# Designing a nanobody against an MmcQ-like protein

The target is an MmcQ-like protein from Burkholderiaceae: MVQKNDVVDDWRAFCLSMPAAIEDMPFGPEVLVYKVAGKVFALLAWQDEPPRMNLKCEPNLALSLRQEYPSVTGGYHMNKKHWNTVQLDGVIDEETIQDWVRASYDLVYLSLPKKIQQQMLSMTYEV

The starting nanobody, numbered sequentially along its chain: QVQLQESGGGLVQAGGSLRLSCAASGNKNLFYLSGWYRQAPGKEREFVAAIFHPHTVDYADSVKGRFTISRDNAKNTVYLQMNSLKPEDTAVYYCASGKRDYWGQGTQVTVSS

Backbone model:
Amino acid sequence: MVQKNDVVDDWRAFCLSMPAAIEDMPFGPEVLVYKVAGKVFALLAWQDEPPRMNLKCEPNLALSLRQEYPSVTGGYHMNKKHWNTVQLDGVIDEETIQDWVRASYDLVYLSLPKKIQQQMLSMTYEV
Amino acid sequence: QVQLQESGGGLVQAGGSLRLSCAASGNKNLFYLSGWYRQAPGKEREFVAAIFHPHTVDYADSVKGRFTISRDNAKNTVYLQMNSLKPEDTAVYYCASGKRDYWGQGTQVTVSS
Repeated sequence: MVQKNDVVDDWRAFCLSMPAAIEDMPFGPEVLVYKVAGKVFALLAWQDEPPRMNLKCEPNLALSLRQEYPSVTGGYHMNKKHWNTVQLDGVIDEETIQDWVRASYDLVYLSLPKKIQQQMLSMTYEV
Repeated sequence: QVQLQESGGGLVQAGGSLRLSCAASGNKNLFYLSGWYRQAPGKEREFVAAIFHPHTVDYADSVKGRFTISRDNAKNTVYLQMNSLKPEDTAVYYCASGKRDYWGQGTQVTVSS
């Protein structure tokens, strides 16, 4: 049985491995918030049983995922049109949830002004 | 653990084209930032092109309009399409991923006049 702290630590590390990602606690320590260029792409409620993650999602896909997966619901305390909540209870395989984190990150990144997108690239590869 | 393998180099006449590939294995997040660099004999390694997934790209001035970097996410592979090649493009071409933490072994490109 995987320990809860191991699951939480693994998801923190995964979110932080996204390029230029930072971890923040703007609502206190109970929720970890992951941002790229100041925009949130994931929230992790690590103290919940099971832990939960809020992820941005295309609206039609968000509805479809909620119908397909009992562990997926409308974004808790978020815009339910654009955000899903995913239970990290082991029912949905890890790689699938990783793909959803990547999709959330992609949506947020593509919403940034093009100048900011270019600046991020320049800053990460230049000496 | 990340591994990068370049392919597609070779000998080509000036004005010709080559397509380099960089196949990657390991953590997919590290390949969001990928790039191509090159090193001619006796010179420092220089930047050629970079891509930040999904489509932000940048190029060295010397290759703009002639080279195109792209990525196939399904194959976890980054490409460099090199057109209108010149003798001064002759170099060993390396792909890199992450913040240049991971490098391939390099592939030789030789452009004859």

All structures and binding outcomes here are computed predictions, not laboratory measurements.

## CDR3 and CDR1

Q: Is R100N, in the binder's CDR3, a predicted upgrade or downgrade?

A: Neither; a sideways move. Neither version docks convincingly, leaving no contacts to compare.

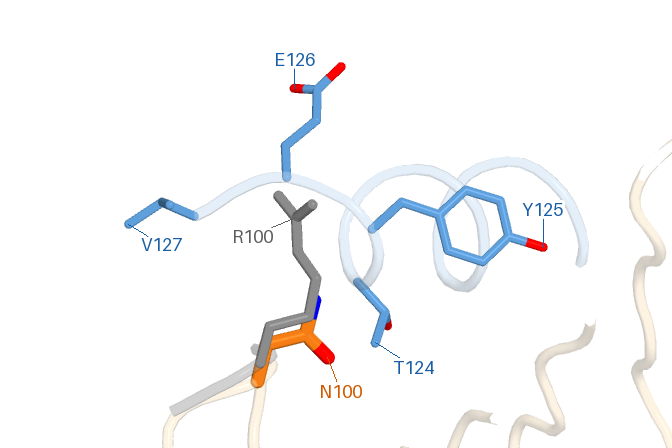
R100N near target T124 to V127, with the old side chain gray, the new one orange and target residues blue. Here and below, any dashes link polar atoms that lie close in one sampled model; the text counts only contacts that most of the models share.

Q: Is predicted binding with N29G, in CDR1, better, worse or tied?

A: Worse. Both placements are uncertain, so contacts cannot say why.

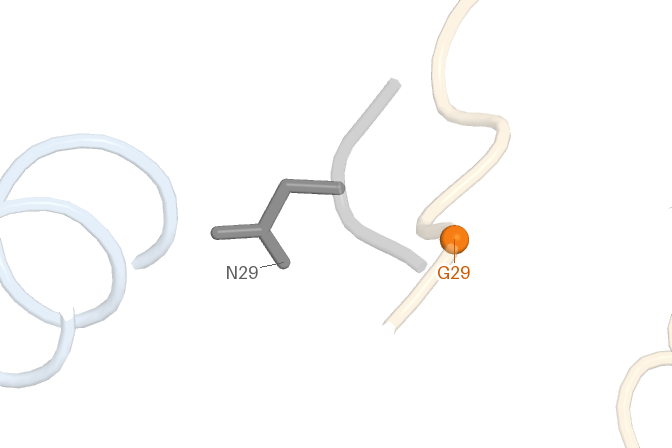
N29G, with the old binder overlaid on the new pose and no target residue close enough to draw.

Q: Does L33E, also in CDR1, tighten the modelled grip?

A: Seemingly yes, by a lot. A credible complex appears, with E33 against target L121, S122 and M123, hydrogen-bonding to the S122 side chain and the backbone of S122 and M123. Leucine's side chain cannot accept such bonds, which may explain the gain. L33E joins the parent sequence, the best design so far.

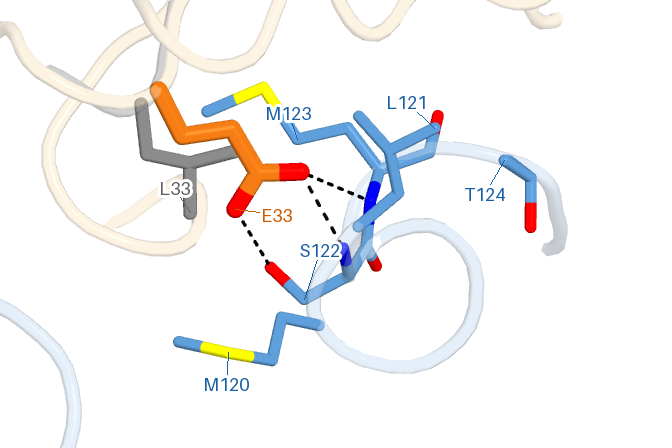
L33E beside target M120 to T124.

## Around the target's C-terminal stretch

Q: Do F52Y in CDR2 and R100G together improve predicted binding over the parent sequence?

A: No, it declines sharply, and docking becomes unreliable. In the parent sequence, F52 rests on target P19, Y109, M120 and L121, while R100 touches M123 and hydrogen-bonds to the backbone of S122 and E126. Either replacement could be responsible.

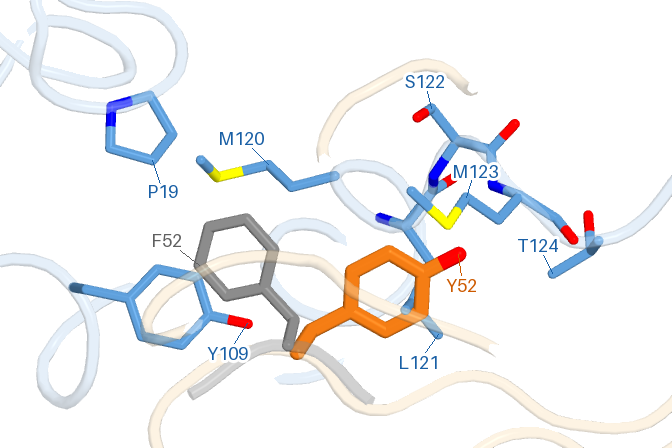
F52Y overlaid on the parent pose, near target P19, Y109, M120 and L121.

Q: Is R100M a predicted upgrade or downgrade?

A: A large downgrade, with no trustworthy placement. Methionine is long like arginine but cannot donate those hydrogen bonds to the target backbone, suggesting that they matter once the binder is docked.

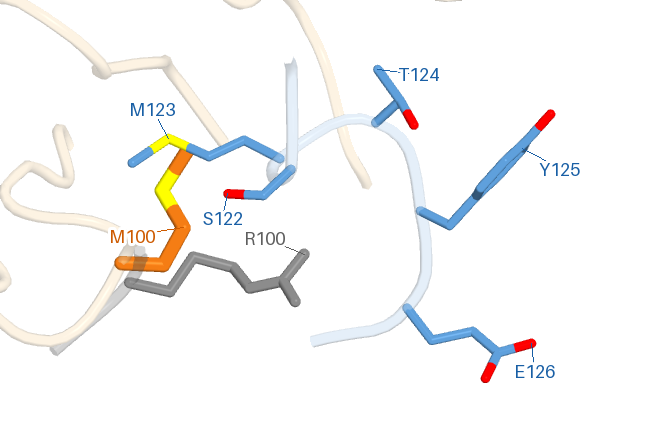
R100M overlaid on the parent pose, beside target S122 to E126.

Q: How does E33N rate in the predictions: better, worse or tied?

A: Far worse, and the complex turns uncertain. Asparagine is polar but shorter and neutral, so it may not reproduce glutamate's bonds to target S122 and M123.

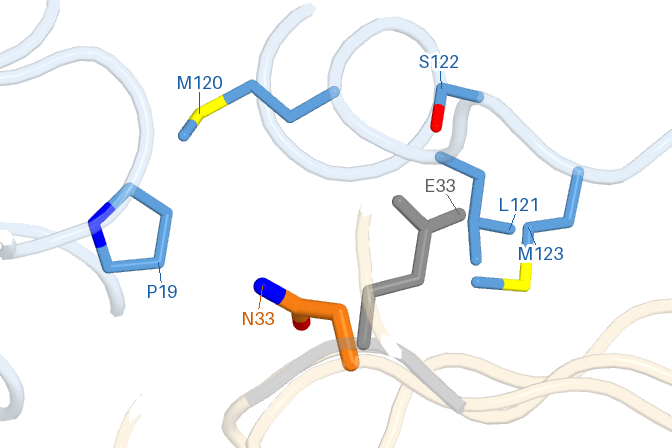
E33N overlaid on the parent pose, near target P19 and M120 to M123.

Q: Is D58I, in CDR2, expected to hold the target more tightly?

A: Seemingly not; its grip loosens greatly and no clear pose remains. D58 only leans on target T124, which does little to explain such a loss.

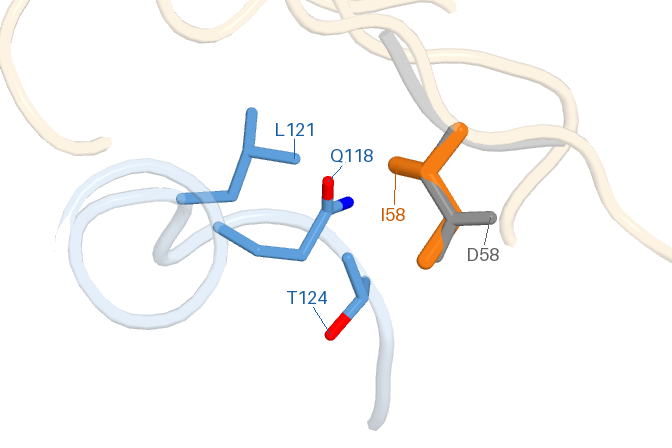
D58I overlaid on the parent pose, near target Q118, L121 and T124.

Q: Does the CDR1 pair Y32F and S34L improve predicted binding?

A: No, it falls steeply, without dependable docking. Y32 lies against target M18, P19, R102, Y105 and D106, hydrogen-bonding to D106, while S34 grazes M123. The lost hydroxyl at 32 or added bulk at 34 could be the cause.

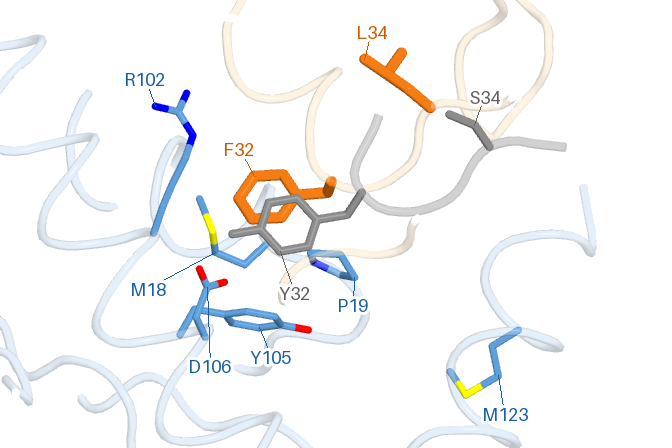
Y32F and S34L near target M18, P19, R102, Y105, D106 and M123.

Q: Is T56V, in CDR2, a modelled upgrade or downgrade?

A: A large downgrade, leaving the placement in doubt. T56 touches target Q118 and L121 and hydrogen-bonds to Y109. Valine has a similar shape but no hydroxyl, so this parent sequence may depend on that bond.

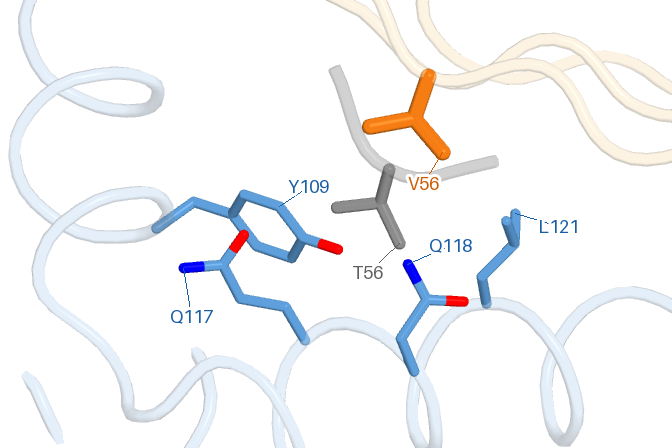
T56V near target Y109, Q117, Q118 and L121.

Q: Is E33Y predicted to be better, worse or a tie?

A: Far worse, with no convincing complex. A bulky ring is probably a poor stand-in for the carboxylate beside target S122 and M123.

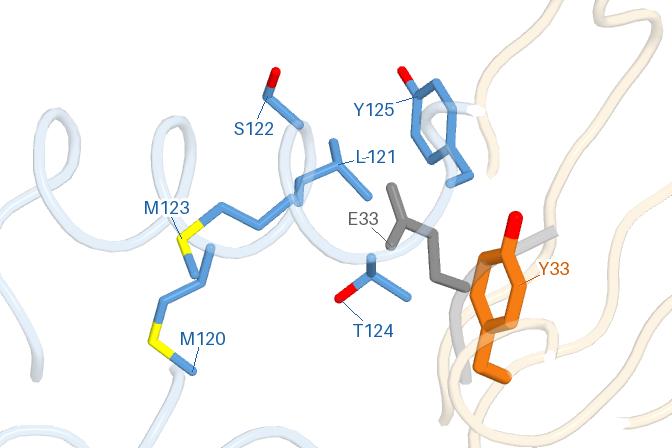
E33Y beside target M120 to Y125.

Q: Do E33P and F52S together tighten the predicted hold?

A: Seemingly not; it loosens drastically, and the binder finds no settled position. The pair removes both the glutamate that bonds to target S122 and M123 and the ring against P19 and Y109, so blame cannot be divided.

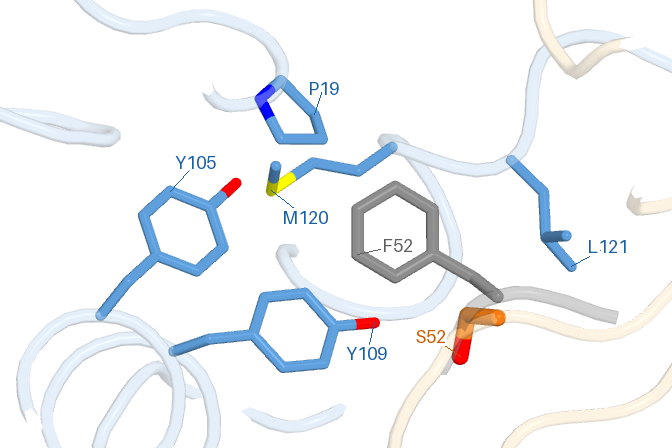
F52S overlaid on the parent pose, near target P19, Y105, Y109, M120 and L121.

Q: Do S97R and G98R, in CDR3, improve computed binding?

A: No, it drops heavily, and docking is unreliable. Both small residues just brush target M123, and two arginines may crowd that space.

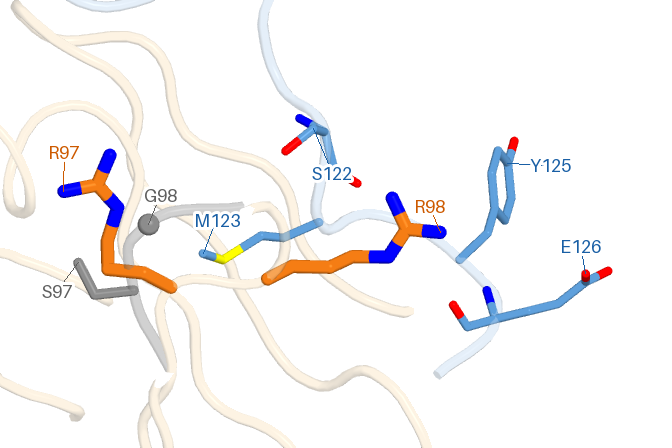
S97R and G98R overlaid on the parent pose, near target S122, M123, Y125 and E126.

## CDR2 and CDR1 along the target's helices

Q: Is V57T, in CDR2, a predicted upgrade or downgrade?

A: An upgrade. V57 only skims target Q118 and L121, whereas T57 hydrogen-bonds to Q118 through its own backbone. The benefit may therefore come from how the loop sits, more than directly from the new hydroxyl. V57T joins the parent sequence.

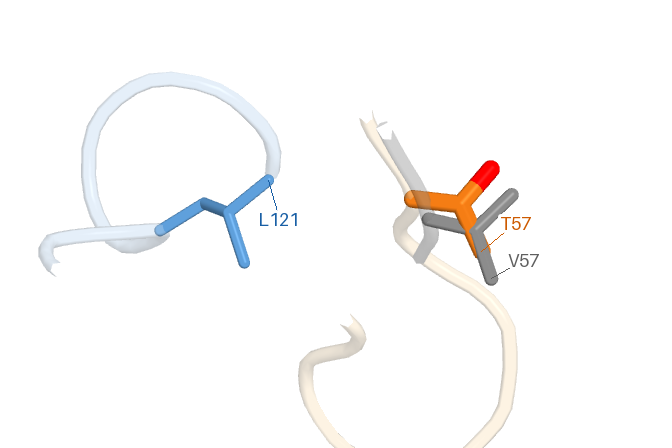
V57T beside target L121.

Q: Does H53W, in CDR2, come out better, worse or tied in the predictions?

A: Far worse, with no reliable pose. H53 hydrogen-bonds to target D106, and the larger tryptophan may be unable to preserve that bond.

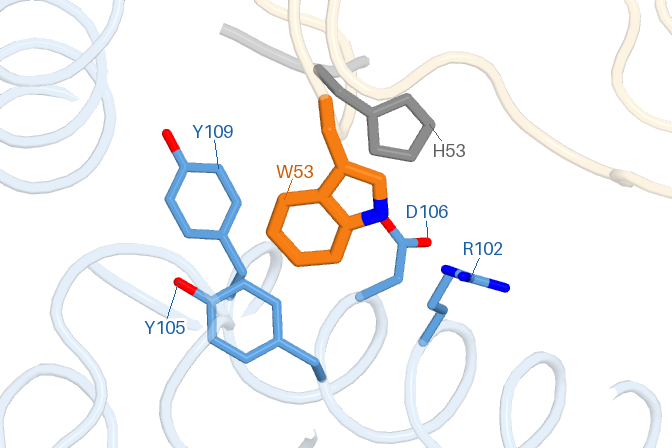
H53W near target R102, Y105, D106 and Y109.

Q: Does K28R, in CDR1, strengthen the modelled grip?

A: Seemingly not; its grip loosens. Like lysine, arginine lies against the similarly charged target R102. It adds a salt bridge to target D99, and binder H55 now touches target L110, so the contacts do not explain the decline.

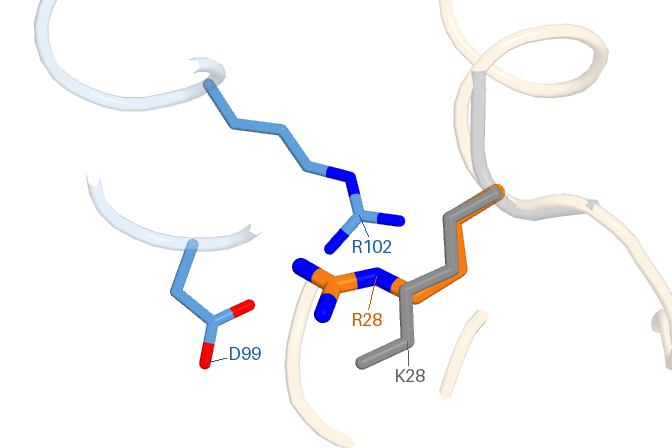
K28R near target D99 and R102.

Q: Does K28L improve predicted binding over the parent sequence?

A: No, it declines sharply, and the complex becomes doubtful. Leucine removes the positive charge beside target R102, but a hydrophobic side chain may be ill suited to this charged patch.

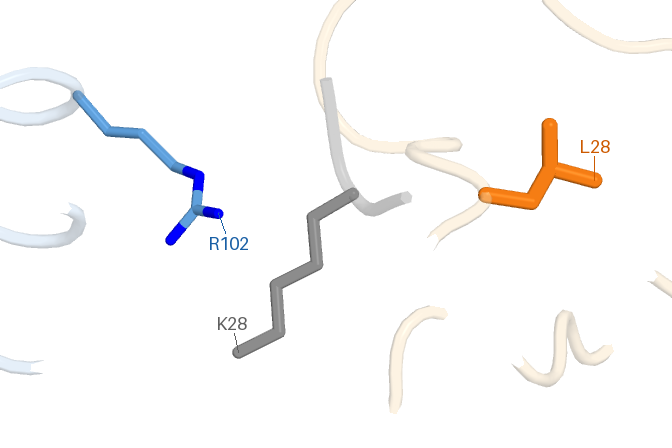
K28L overlaid on the parent pose, beside target R102.

Q: Are F52N and T56V together a predicted upgrade or downgrade?

A: An upgrade. N52 gives up phenylalanine's hydrophobic contacts and hydrogen-bonds to target Y109, while V56 rests against that tyrosine. Since T56V alone fared badly in an earlier parent sequence, N52 plausibly takes over threonine's bonding role.

The binder also shifts. Its E33 loses the bonds to target S122 but gains contacts with P19 and Y125, including a backbone hydrogen bond to Y125, and its N29 no longer rests against target S17. Both replacements join the parent sequence.

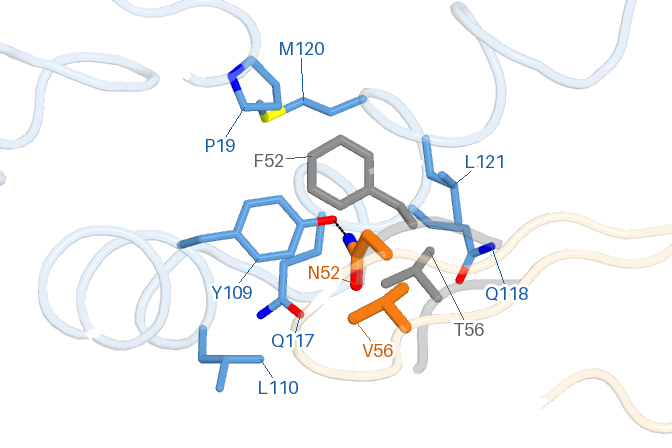
F52N and T56V near target P19, Y109, L110, Q117, Q118, M120 and L121.

Q: Are H53W and D58I together predicted to be better, worse or tied?

A: A tie, although each was very costly alone in earlier parent sequences. W53 loses the hydrogen bond to target D106. I58 gives up a bond to target S122, but removes a negative charge near E126 and nestles against Q118, L121 and S122. Binder V56 also reaches target Q117 and Q118. Gains and losses may cancel, and the parent sequence stays.

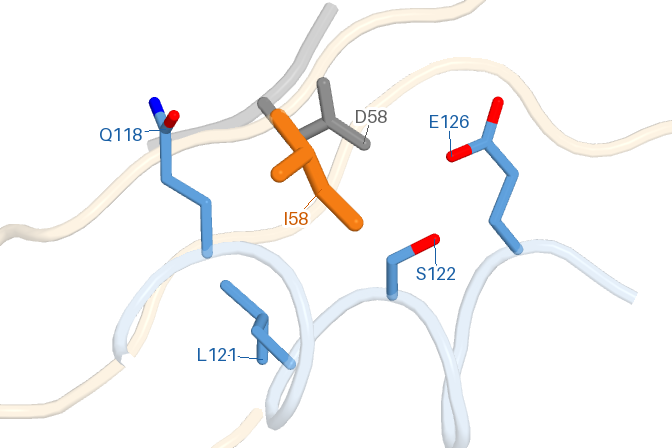
D58I near target Q118, L121, S122 and E126.

Q: In this parent sequence, does K28R tighten the predicted hold?

A: Seemingly not; its grip stays similar. Arginine swaps lysine's salt bridge with target E95 for one with D99, still close to R102. It looks like an even exchange, and K28 stays.

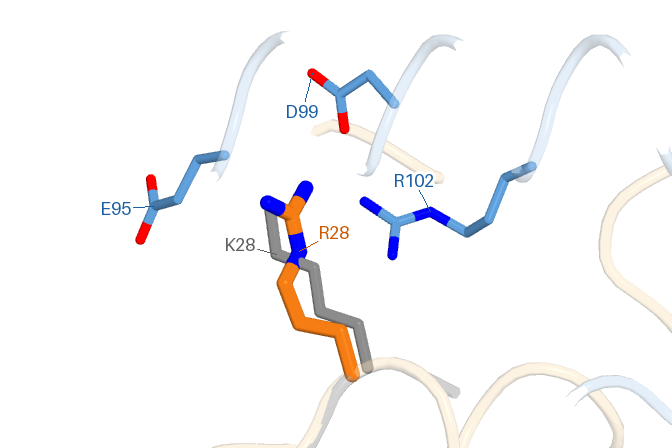
K28R near target E95, D99 and R102.

## What the predictions favor

The best design carries L33E, F52N, T56V and V57T, has a confidently modelled interface, and is predicted to bind far better than the start: QVQLQESGGGLVQAGGSLRLSCAASGNKNLFYESGWYRQAPGKEREFVAAINHPHVTDYADSVKGRFTISRDNAKNTVYLQMNSLKPEDTAVYYCASGKRDYWGQGTQVTVSS

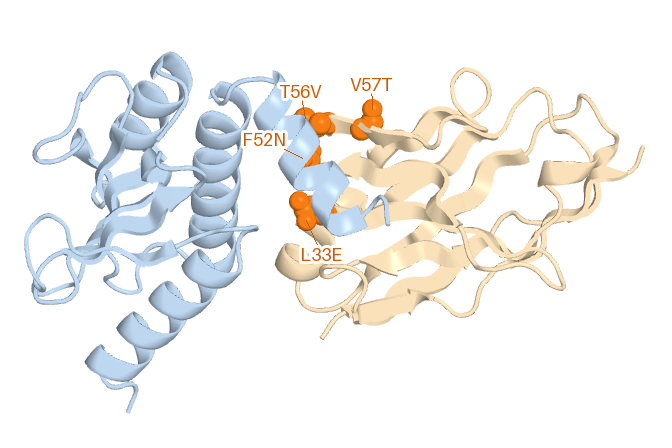
The final complex, with the target pale blue, the binder pale orange and side chains that differ from the start as orange spheres.

Along the target's C-terminal stretch, the predictions favor glutamate at binder position 33, the source of the large gain, and arginine at 100, which ends up bonding to the target T124 backbone. Target Y125 is a hub, contacted by binder E33, Y37, F47, A50 and CDR3 residues 98 to 100.

On the helices, they favor hydrogen-bond partners: binder Y32 and H53 for target D106, N52 with a hydrophobic V56 alongside for target Y109, and the T57 backbone for target Q118. Binder N29 bonds to target F14, S17 and R102, and lysine at 28 suits the acidic E95 nearby.

They disfavor asparagine or tyrosine at binder position 33, methionine at 100, leucine at 28, glycine at 29 and paired arginines at 97 and 98. Above all, avoid stripping a polar contact without compensation: T56V, H53W and D58I are each tolerated only in combination, in a shifted pose.